A nanobody against a Caulobacter vibrioides response regulator

The starting design was a nanobody with this sequence: QVQLQESGGGTVQPGGSLKLSCSAAPESGVILLAMGWFRQAPGQEREFVAGILLVIPASYYADSVKGRFTISRDNAMNAVYLQMNSVKAEDTAVYYCAAVVIPPGGGARYVAAYWGQGTQVTVSS

It sat against a two-component system response regulator from Caulobacter vibrioides: MPPAVIAVIDDDALVRAAIASLIRSYDYQTIVFASAAEFLATPPEAVSCIVSDLQMPELTGLDLARALHAADGPPLILMTAHSTPSARQDAADAGVRAVLEKPLDPEVLVAVIRDAITDRA

Structure prediction before any mutation:
């Protein structure tokens, strides 16, 4: 059976590659995107979870989260270098599964991904 | 699971304007997440032009068209338009409408894309 596919969205190429490599080391498949627009342009056939940077040009990770939440789409996890109380509140209102601060703790990231996929609702 | 129909292509002079339309006919239970426009010039890869989220209002653009093109939707939310102003020779391409959807429920939730047949835009003096 193919492993779950995790989409990784980050406009920083080095960060994007590092996060994808980390997720793959826990036996997930990844597909990477430089922007939310790119993800929407060529969405993978099946995505179990999306890990997206918060701050990106044009369409932010929060914009994407709001749209997916309203459409009952796949779960989304946000990453940010700088978390504020207002950003955390906006993420909660958008149905975001977790907000993780960079640099990411590998065990925390994987635990949050696993929980999002299994959906403990 | 979505049929898309583009219209409005044609020939336009540099500096002129043209409006493209795309209507979507989704099957029952399909949720339209976003619609947008892509283009492909001969010998080049298809590139993003503009998109709009349909569930919440947000439009986004490629750098090459910002300030010149505007994407909009009608009140029924099953059609989008691309207003092309101040067109340049490099805007010559086949323009494809795309829709991003969440297919009807059941198993794993996922995002899928559907494409129109394309409409030619030619910018020539």
């Amino acid at each position: 059976m193919p492993p779950a596919v995790i989409a990784v969205i980050d406009d920083d190429a080095l960060v994007r590659a590092a996060i994808a490599s980390l997720i793959r080391s826990y036996d997930y498949q990844t597909i990477v995107f430089a922007s939310a627009a790119e993800f929407l342009a060529t969405p993978p056939e099946a995505v179990s979870c999306i890990v997206s940077d918060l701050q990106m040009p044009e369409l932010t990770g929060l914009d994407l989260a709001r749209a997916l939440h309203a459409a009952d789409g796949p779960p989304l996890i946000l990453m940010t270098a700088h978390s504020t109380p207002s950003a955390r509140q906006d993420a909660a209102d958008a149905g975001v599964r977790a907000v993780l601060e960079k640099p990411l703790d590998p065990e925390v990231l994987v635990a949050v991904i696993r929980d999002a996929i299994t959906d403990r609702a | 699971q979505v049929q898309l129909q583009e219209s409005g292509g044609g020939t336009v002079q540099p500096g002129g304007s043209l409006k493209l339309s795309c209507s979507a006919a989704p099957e029952s239970g399909v949720i339209l997440l976003a619609m947008g426009w892509f283009r492909q010039a001969p010998g080049q890869e298809r590139e993003f032009v503009a998109g709009i989220l349909l569930v919440i209002p947000a439009s986004y653009y490629a750098d090459s068209v910002k300030g010149r093109f505007t994407i909009s939707r009608d009140n029924a939310m099953n059609a989008v338009y691309l207003q092309m102003n101040s067109v340049k020779a490099e805007d010559t391409a086949v323009y494809y409408c795309a829709a991003v959807v969440i297919p009807p429920g059941g198993g794993a939730r996922y995002v899928a894309a559907y494409w129109g047949q394309g409409t030619q835009v030619t910018v020539s003096s």

Numbering runs sequentially along each chain, without antibody conventions. All structures and binding outcomes here came from computation, and none was measured.

The nanobody covered an alanine-rich helical surface and its neighboring loops. CDR1 and CDR2 lay against the target's Arg66 to Ala71, with CDR2 also reaching Ala37 and Leu59. CDR3 spread over the target's Leu40, Pro43, Ala46 and Asp72 to Pro74. Salt bridges joined binder Lys66 to target Glu58 and binder Arg109 to target Asp72. Each candidate carried mutations in the nanobody and was compared with the reference, the best design up to then.

For the first candidate, Ala113Gln in CDR3, we expected stronger binding than the starting design's. Alanine had simply rested on the target's Pro43. Glutamine kept that contact and added a hydrogen bond to the backbone of target Ala41, a plausible source of the gain. Binder Leu53 and Ile56 also picked up the target's Asp63, while Arg109 lost its salt bridge. This became the reference.

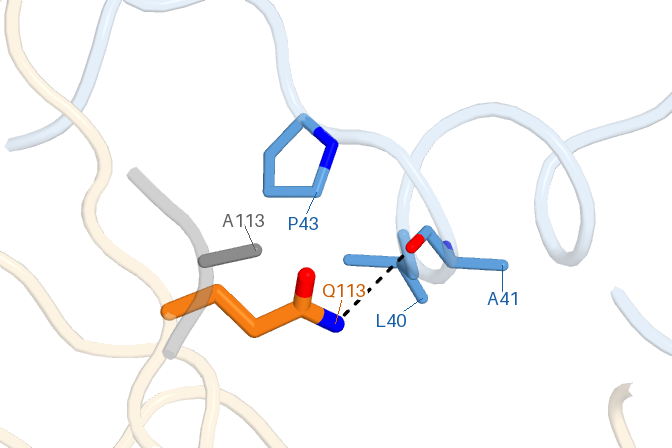
Ala113Gln beside target Leu40, Ala41 and Pro43, with the old side chain gray, the new one orange and target residues blue. Throughout, dashed lines are the polar contacts of just the one model drawn; the text goes by what most predictions agree on, which may be fewer bonds.

Engineered into that reference, Val30Thr in CDR1 loosened predicted binding greatly. The valine had made no steady contact with the target, yet with threonine the nanobody could not be placed reliably. The contacts did not explain this, and we kept valine.

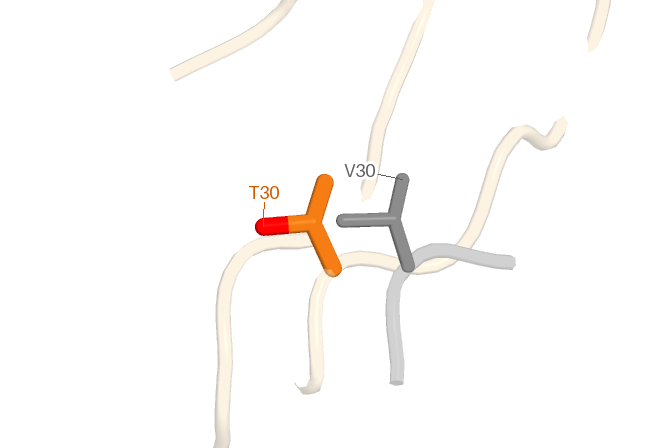
Val30Thr, with no target residue near enough to be drawn.

In CDR3, Ile102Val boosted predicted binding. Isoleucine had by now settled against the target's Ala71, and valine, one carbon smaller, touched both Ala71 and Gly73. Perhaps the shorter branch fitted more snugly where that helix ends. Binder Phe48 also met target Ala41, while Val100 left target Leu40. Val102 was carried forward.

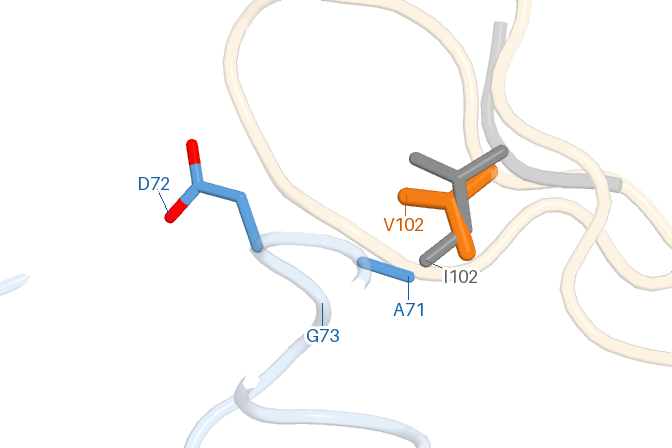
Ile102Val near target Ala71, Asp72 and Gly73.

Tyr60His in CDR2, together with Gly106Arg in CDR3, was a large predicted loss. Tyrosine had covered the target's Ala37, Leu40 and Leu59, whereas the glycine had no regular partner. No convincing complex emerged. A smaller, more polar ring may have suited that hydrophobic patch poorly, or replacing glycine may have strained the loop. Neither mutation was kept.

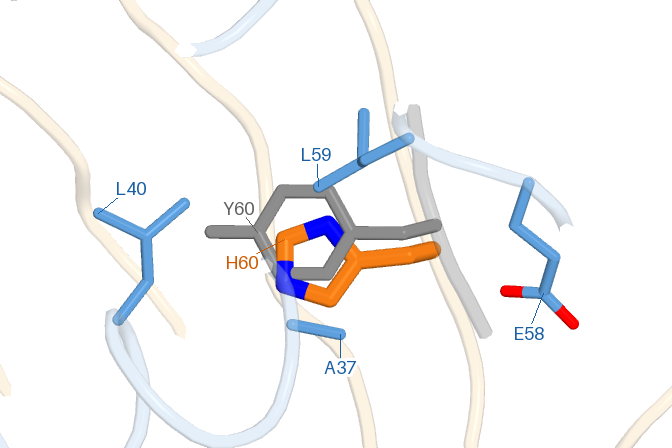
Tyr60His among target Ala37, Leu40, Glu58 and Leu59.

With Ala34Ser introduced into CDR1, modelled binding stayed about the same. Alanine had made no lasting contact, and serine only grazed the target's Leu40, so the added hydroxyl apparently had little to do. The reference stood.

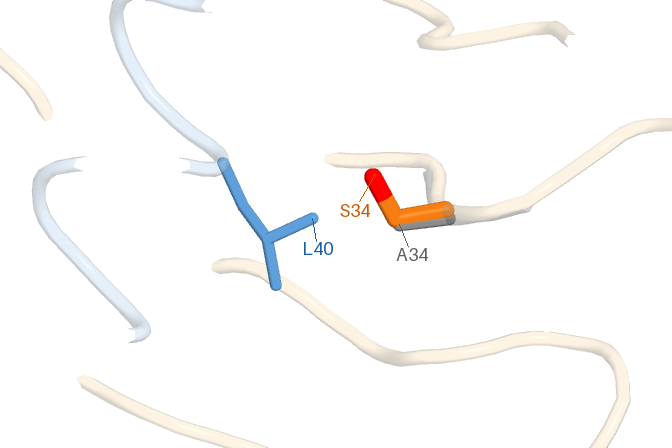
Ala34Ser next to target Leu40.

The next candidate combined Leu33Ile in CDR1, Val55Tyr in CDR2, and Gly107Ile and Tyr110Phe in CDR3, and it produced much looser predicted binding. Leu33 had nestled against the target's Leu40, Ala67 and Leu68, while isoleucine met Ala71 instead. Tyr55 stayed on target Ala70, Ile107 lost glycine's faint touch on target Arg120, and Phe110 gained target Ala46. Losing the leucine's fit was a reasonable suspect, though nothing isolated it. We set the candidate aside.

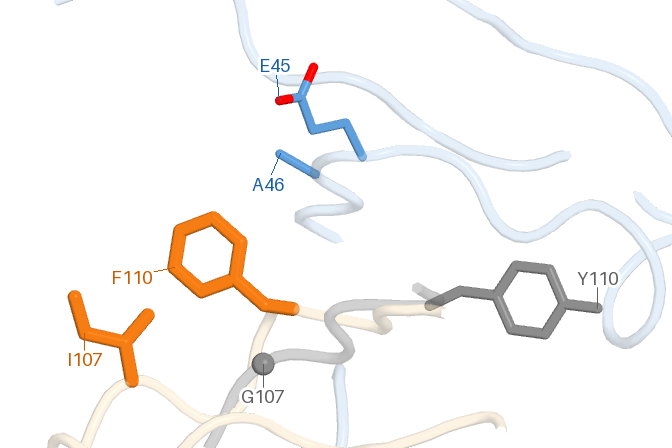
Tyr110Phe and Gly107Ile with target Glu45 and Ala46, the old binder laid onto the new pose.

For Ile31Thr in CDR1 paired with Val55Leu in CDR2, we expected stronger binding than the reference's. Threonine kept isoleucine's contact with the target's Ala71. Leucine extended valine's reach from target Ala70 to Ala71 as well, and binder Ile56 gained target Ala67. Fuller coverage of these small, nonpolar side chains may have helped, though the credit belonged to the pair. Both entered the reference.

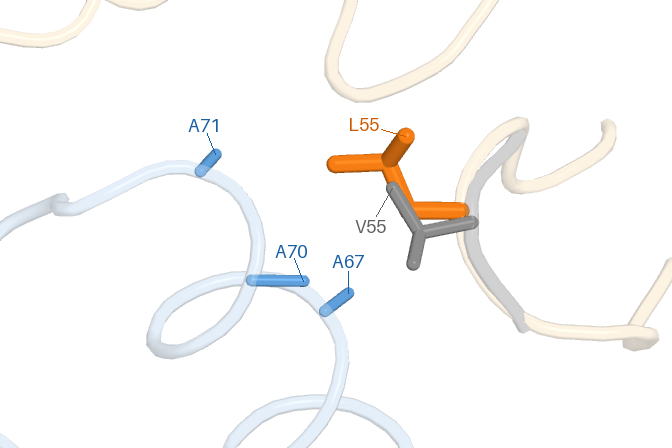
Val55Leu over target Ala67, Ala70 and Ala71.

Back in CDR3, Gln113Leu sharply loosened modelled binding. Leucine lay against the target's Ala41 and Pro43, but its side chain could not donate glutamine's hydrogen bond to the Ala41 backbone. Binder Val100 also shifted from target Pro43 to Leu40. Nonpolar contact was apparently a poor replacement for the amide, so glutamine stayed.

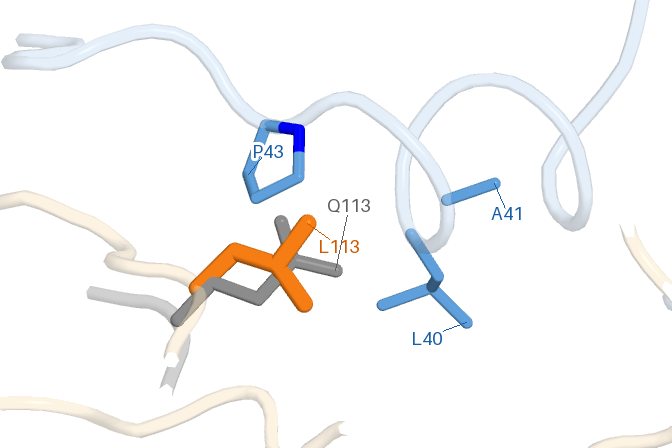
Gln113Leu beside target Leu40, Ala41 and Pro43.

Thr31Val in CDR1 did not appreciably alter predicted binding. These similarly shaped residues both rested on the target's Ala71, suggesting that the hydroxyl mattered little. Binder Arg109 gained target Pro74 without evident benefit, and we retained threonine.

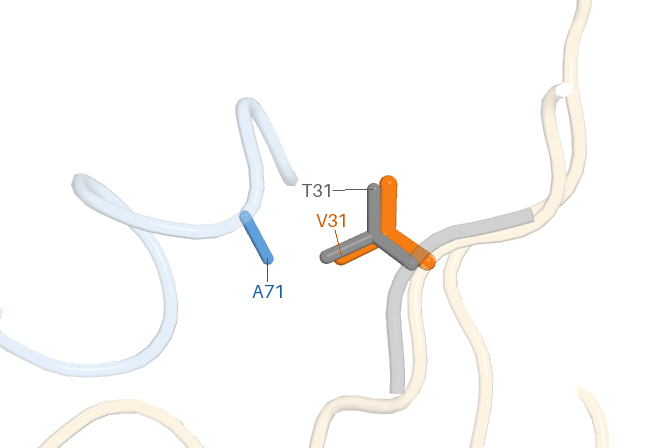
Thr31Val against target Ala71.

Leu55Trp in CDR2 with Val111Gly in CDR3 was a heavy loss for computed binding. Leucine had covered the target's Ala70 and Ala71, and valine had sat on its Pro43. The candidate found no dependable binding position. Tryptophan may have been too bulky, and glycine left no side chain to meet the proline. Either could have been responsible, and both were dropped.

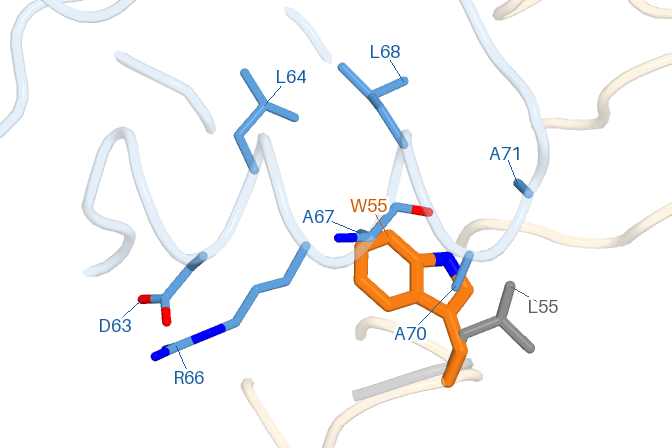
Leu55Trp near target Arg66, Ala67, Ala70 and Ala71, the variant laid onto the earlier design's pose.

When Leu33Ile in CDR1 and Gln113Ser in CDR3 were introduced together, predicted binding weakened greatly. Isoleucine only brushed the target's Leu40, Ala67 and Leu68, where leucine had been well seated. Serine hydrogen-bonded to the backbone of target Ala41 and Thr42 but gave up Pro43. Binder Ile56 lost target Ala67, and Tyr60 lost target Leu40. Backbone hydrogen bonding seemed insufficient when the surrounding fit slackened. The reference was unchanged.

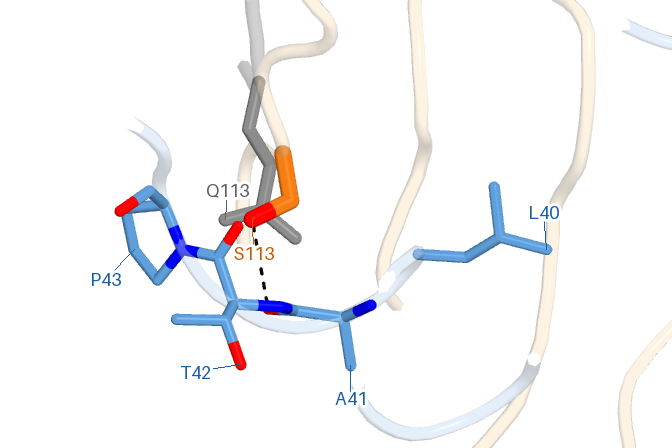
Gln113Ser with target Leu40, Ala41, Thr42 and Pro43.

A candidate carrying Leu33Phe in CDR1, Leu55Arg in CDR2, and Arg109Val and Tyr110Asn in CDR3 produced far looser modelled binding. The leucines had covered the target's Leu40, Ala67, Leu68, Ala70 and Ala71. Arg109 had shared a backbone hydrogen bond with target Val47, which Tyr110 skimmed. No credible arrangement remained. A rigid ring and a charge might both disrupt that nonpolar surface, but the causes could not be separated, and nothing was kept.

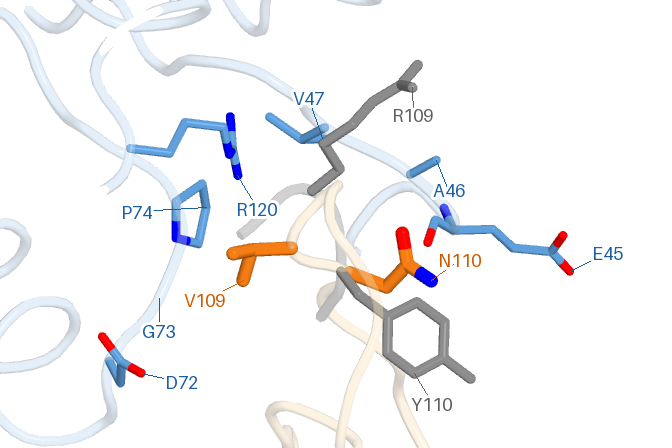
Arg109Val and Tyr110Asn near target Glu45, Val47, Pro74 and Arg120.

For Val111Asp in CDR3, we expected much weaker binding than the reference's. Valine had leaned on the target's Pro43, and with aspartate the complex could not be modelled with confidence. Burying a carboxylate against a proline ring would cost it water without supplying a partner, a likely explanation. Valine remained.

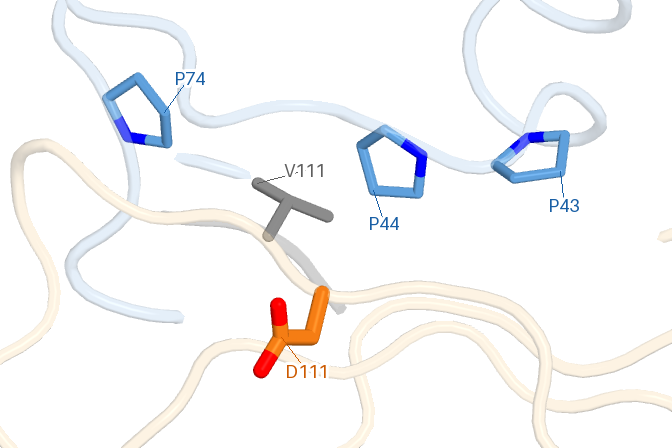
Val111Asp near target Pro43, Pro44 and Pro74.

Engineered into CDR2, Leu53Ala loosened predicted binding drastically. Leucine had spanned the target's Leu59 and Ala67, and the shortened variant had no trustworthy placement. A methyl group probably could not fill that space, so we kept leucine.

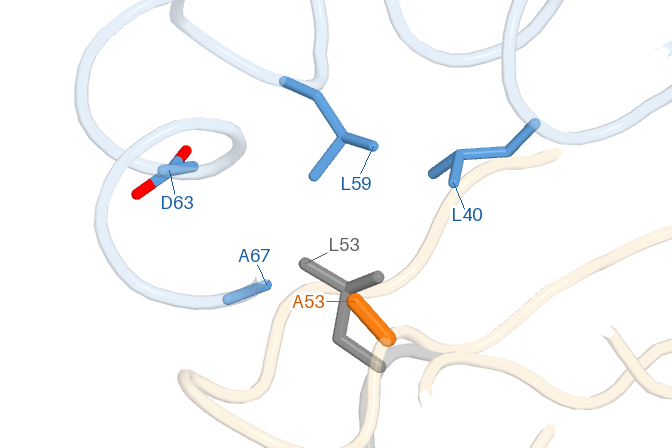
Leu53Ala near target Leu59, Asp63 and Ala67, the variant laid onto the earlier design's pose.

In CDR3, Val111Leu boosted modelled binding. Where valine had met the target's Pro43, leucine also reached Phe39 and Pro74. This looked like a hydrophobic pocket with room for a longer side chain, consistent with its apparent intolerance of aspartate. The candidate became the reference.

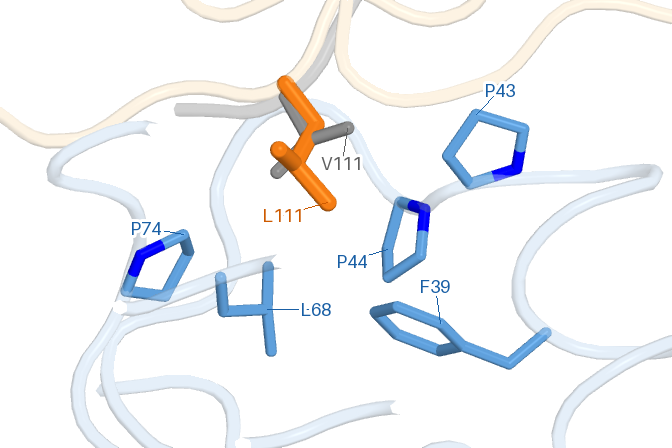
Val111Leu among target Phe39, Pro43, Leu68 and Pro74.

Next door, Tyr110Asp was roughly neutral for predicted binding. Tyrosine had rested on the target's Ala46, while aspartate lay against its Glu45 and formed a salt bridge with its Arg120. The attraction may have been offset by the lost contact and the nearby negative charge. We did not adopt it here.

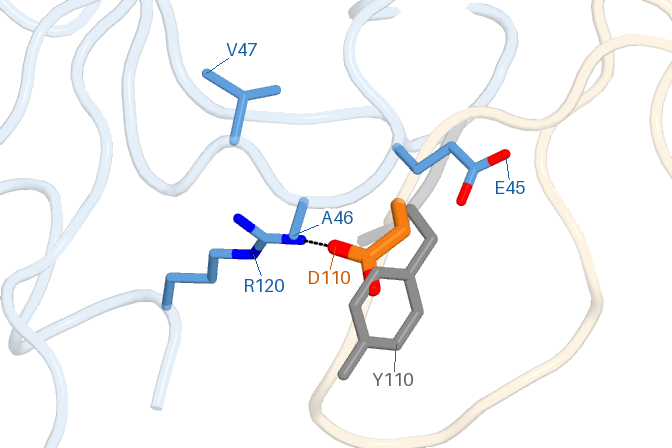
Tyr110Asp with target Glu45, Ala46, Val47 and Arg120.

With Leu53Tyr in CDR2 and Val102Phe, Leu111Val and Gln113Thr in CDR3, computed binding weakened severely. The original residues had engaged the target's Leu59 and Ala67, its Ala71 and Gly73, the pocket by Pro43, and the Ala41 backbone, respectively. No reliable complex was found. The candidate put rings at compact aliphatic sites and shortened two useful side chains, so no single cause stood out. It was discarded.

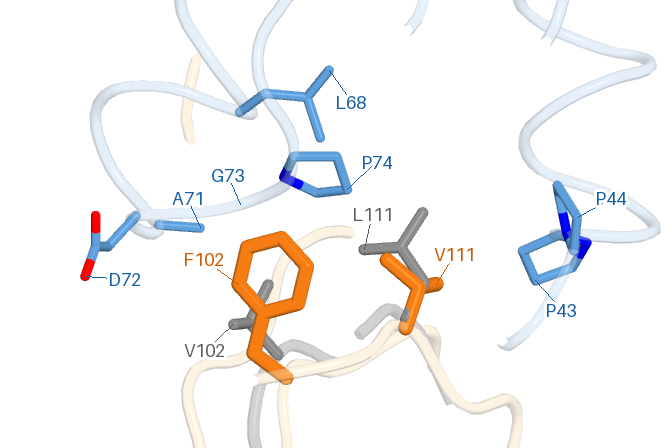
Leu111Val and Val102Phe near target Pro43, Ala71, Gly73 and Pro74, the variant laid onto the earlier design's pose.

Ala34Ser in CDR1, Leu54Ile in CDR2, and Ala108Arg and Tyr110Asp in CDR3 together produced tighter predicted binding than the reference. Ser34 again grazed the target's Leu40, and position 54 made no steady contact before or after. Arg108 lost alanine's light touch on target Arg120. Asp110 only skimmed target Glu45 and Ala46, without the salt bridge, while binder Leu33 regained target Leu40. Ala34Ser and Tyr110Asp had each been neutral alone, and the contacts offered no clear explanation for the gain. All four were kept.

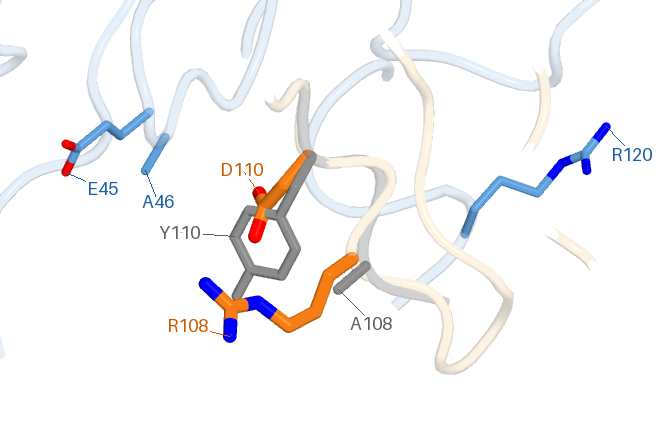
Tyr110Asp and Ala108Arg with target Glu45, Ala46 and Arg120.

That candidate was the best overall, with a confidently modelled interface and far stronger predicted binding than the start. It carried Ile31Thr, Ala34Ser, Leu54Ile, Val55Leu, Ile102Val, Ala108Arg, Tyr110Asp, Val111Leu and Ala113Gln.

Its sequence was: QVQLQESGGGTVQPGGSLKLSCSAAPESGVTLLSMGWFRQAPGQEREFVAGILILIPASYYADSVKGRFTISRDNAMNAVYLQMNSVKAEDTAVYYCAAVVVPPGGGRRDLAQYWGQGTQVTVSS

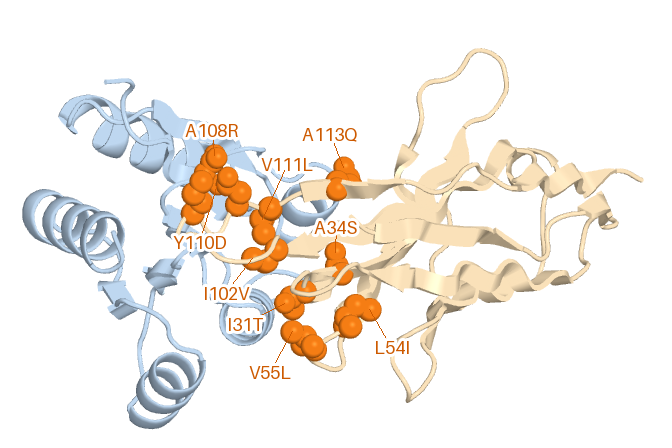
The final complex, with the target pale blue, the binder pale orange and side chains that differ from the start as orange spheres.

So what did this target want? The predictions favored medium-sized aliphatic side chains on its nonpolar surface: binder Leu53 on target Ala67, Val102 on Ala71 and Gly73, and Leu111 among Phe39, Pro43 and Pro74. They also favored Gln113, which combined a hydrogen bond to the target's Ala41 backbone with contact on Pro43. Support came only from combined mutations for binder Leu33 on target Leu40, Ala67 and Leu68, Leu55 on Ala70 and Ala71, and Tyr60 on Ala37, Leu40 and Leu59. Binder positions 31, 34 and 110 allowed some latitude, and the extra salt bridge from 110 brought no net benefit.

The predictions argued against aspartate at binder position 111, alanine at 53, leucine at 113 and, for reasons unexplained, threonine at 30. Aromatic replacements at 33, 53, 55 and 102 appeared only in combinations that fared badly, which made them suspect. Above all, the models favored a close nonpolar fit, joined by a polar side chain long enough to reach the target's backbone while still resting on its Pro43.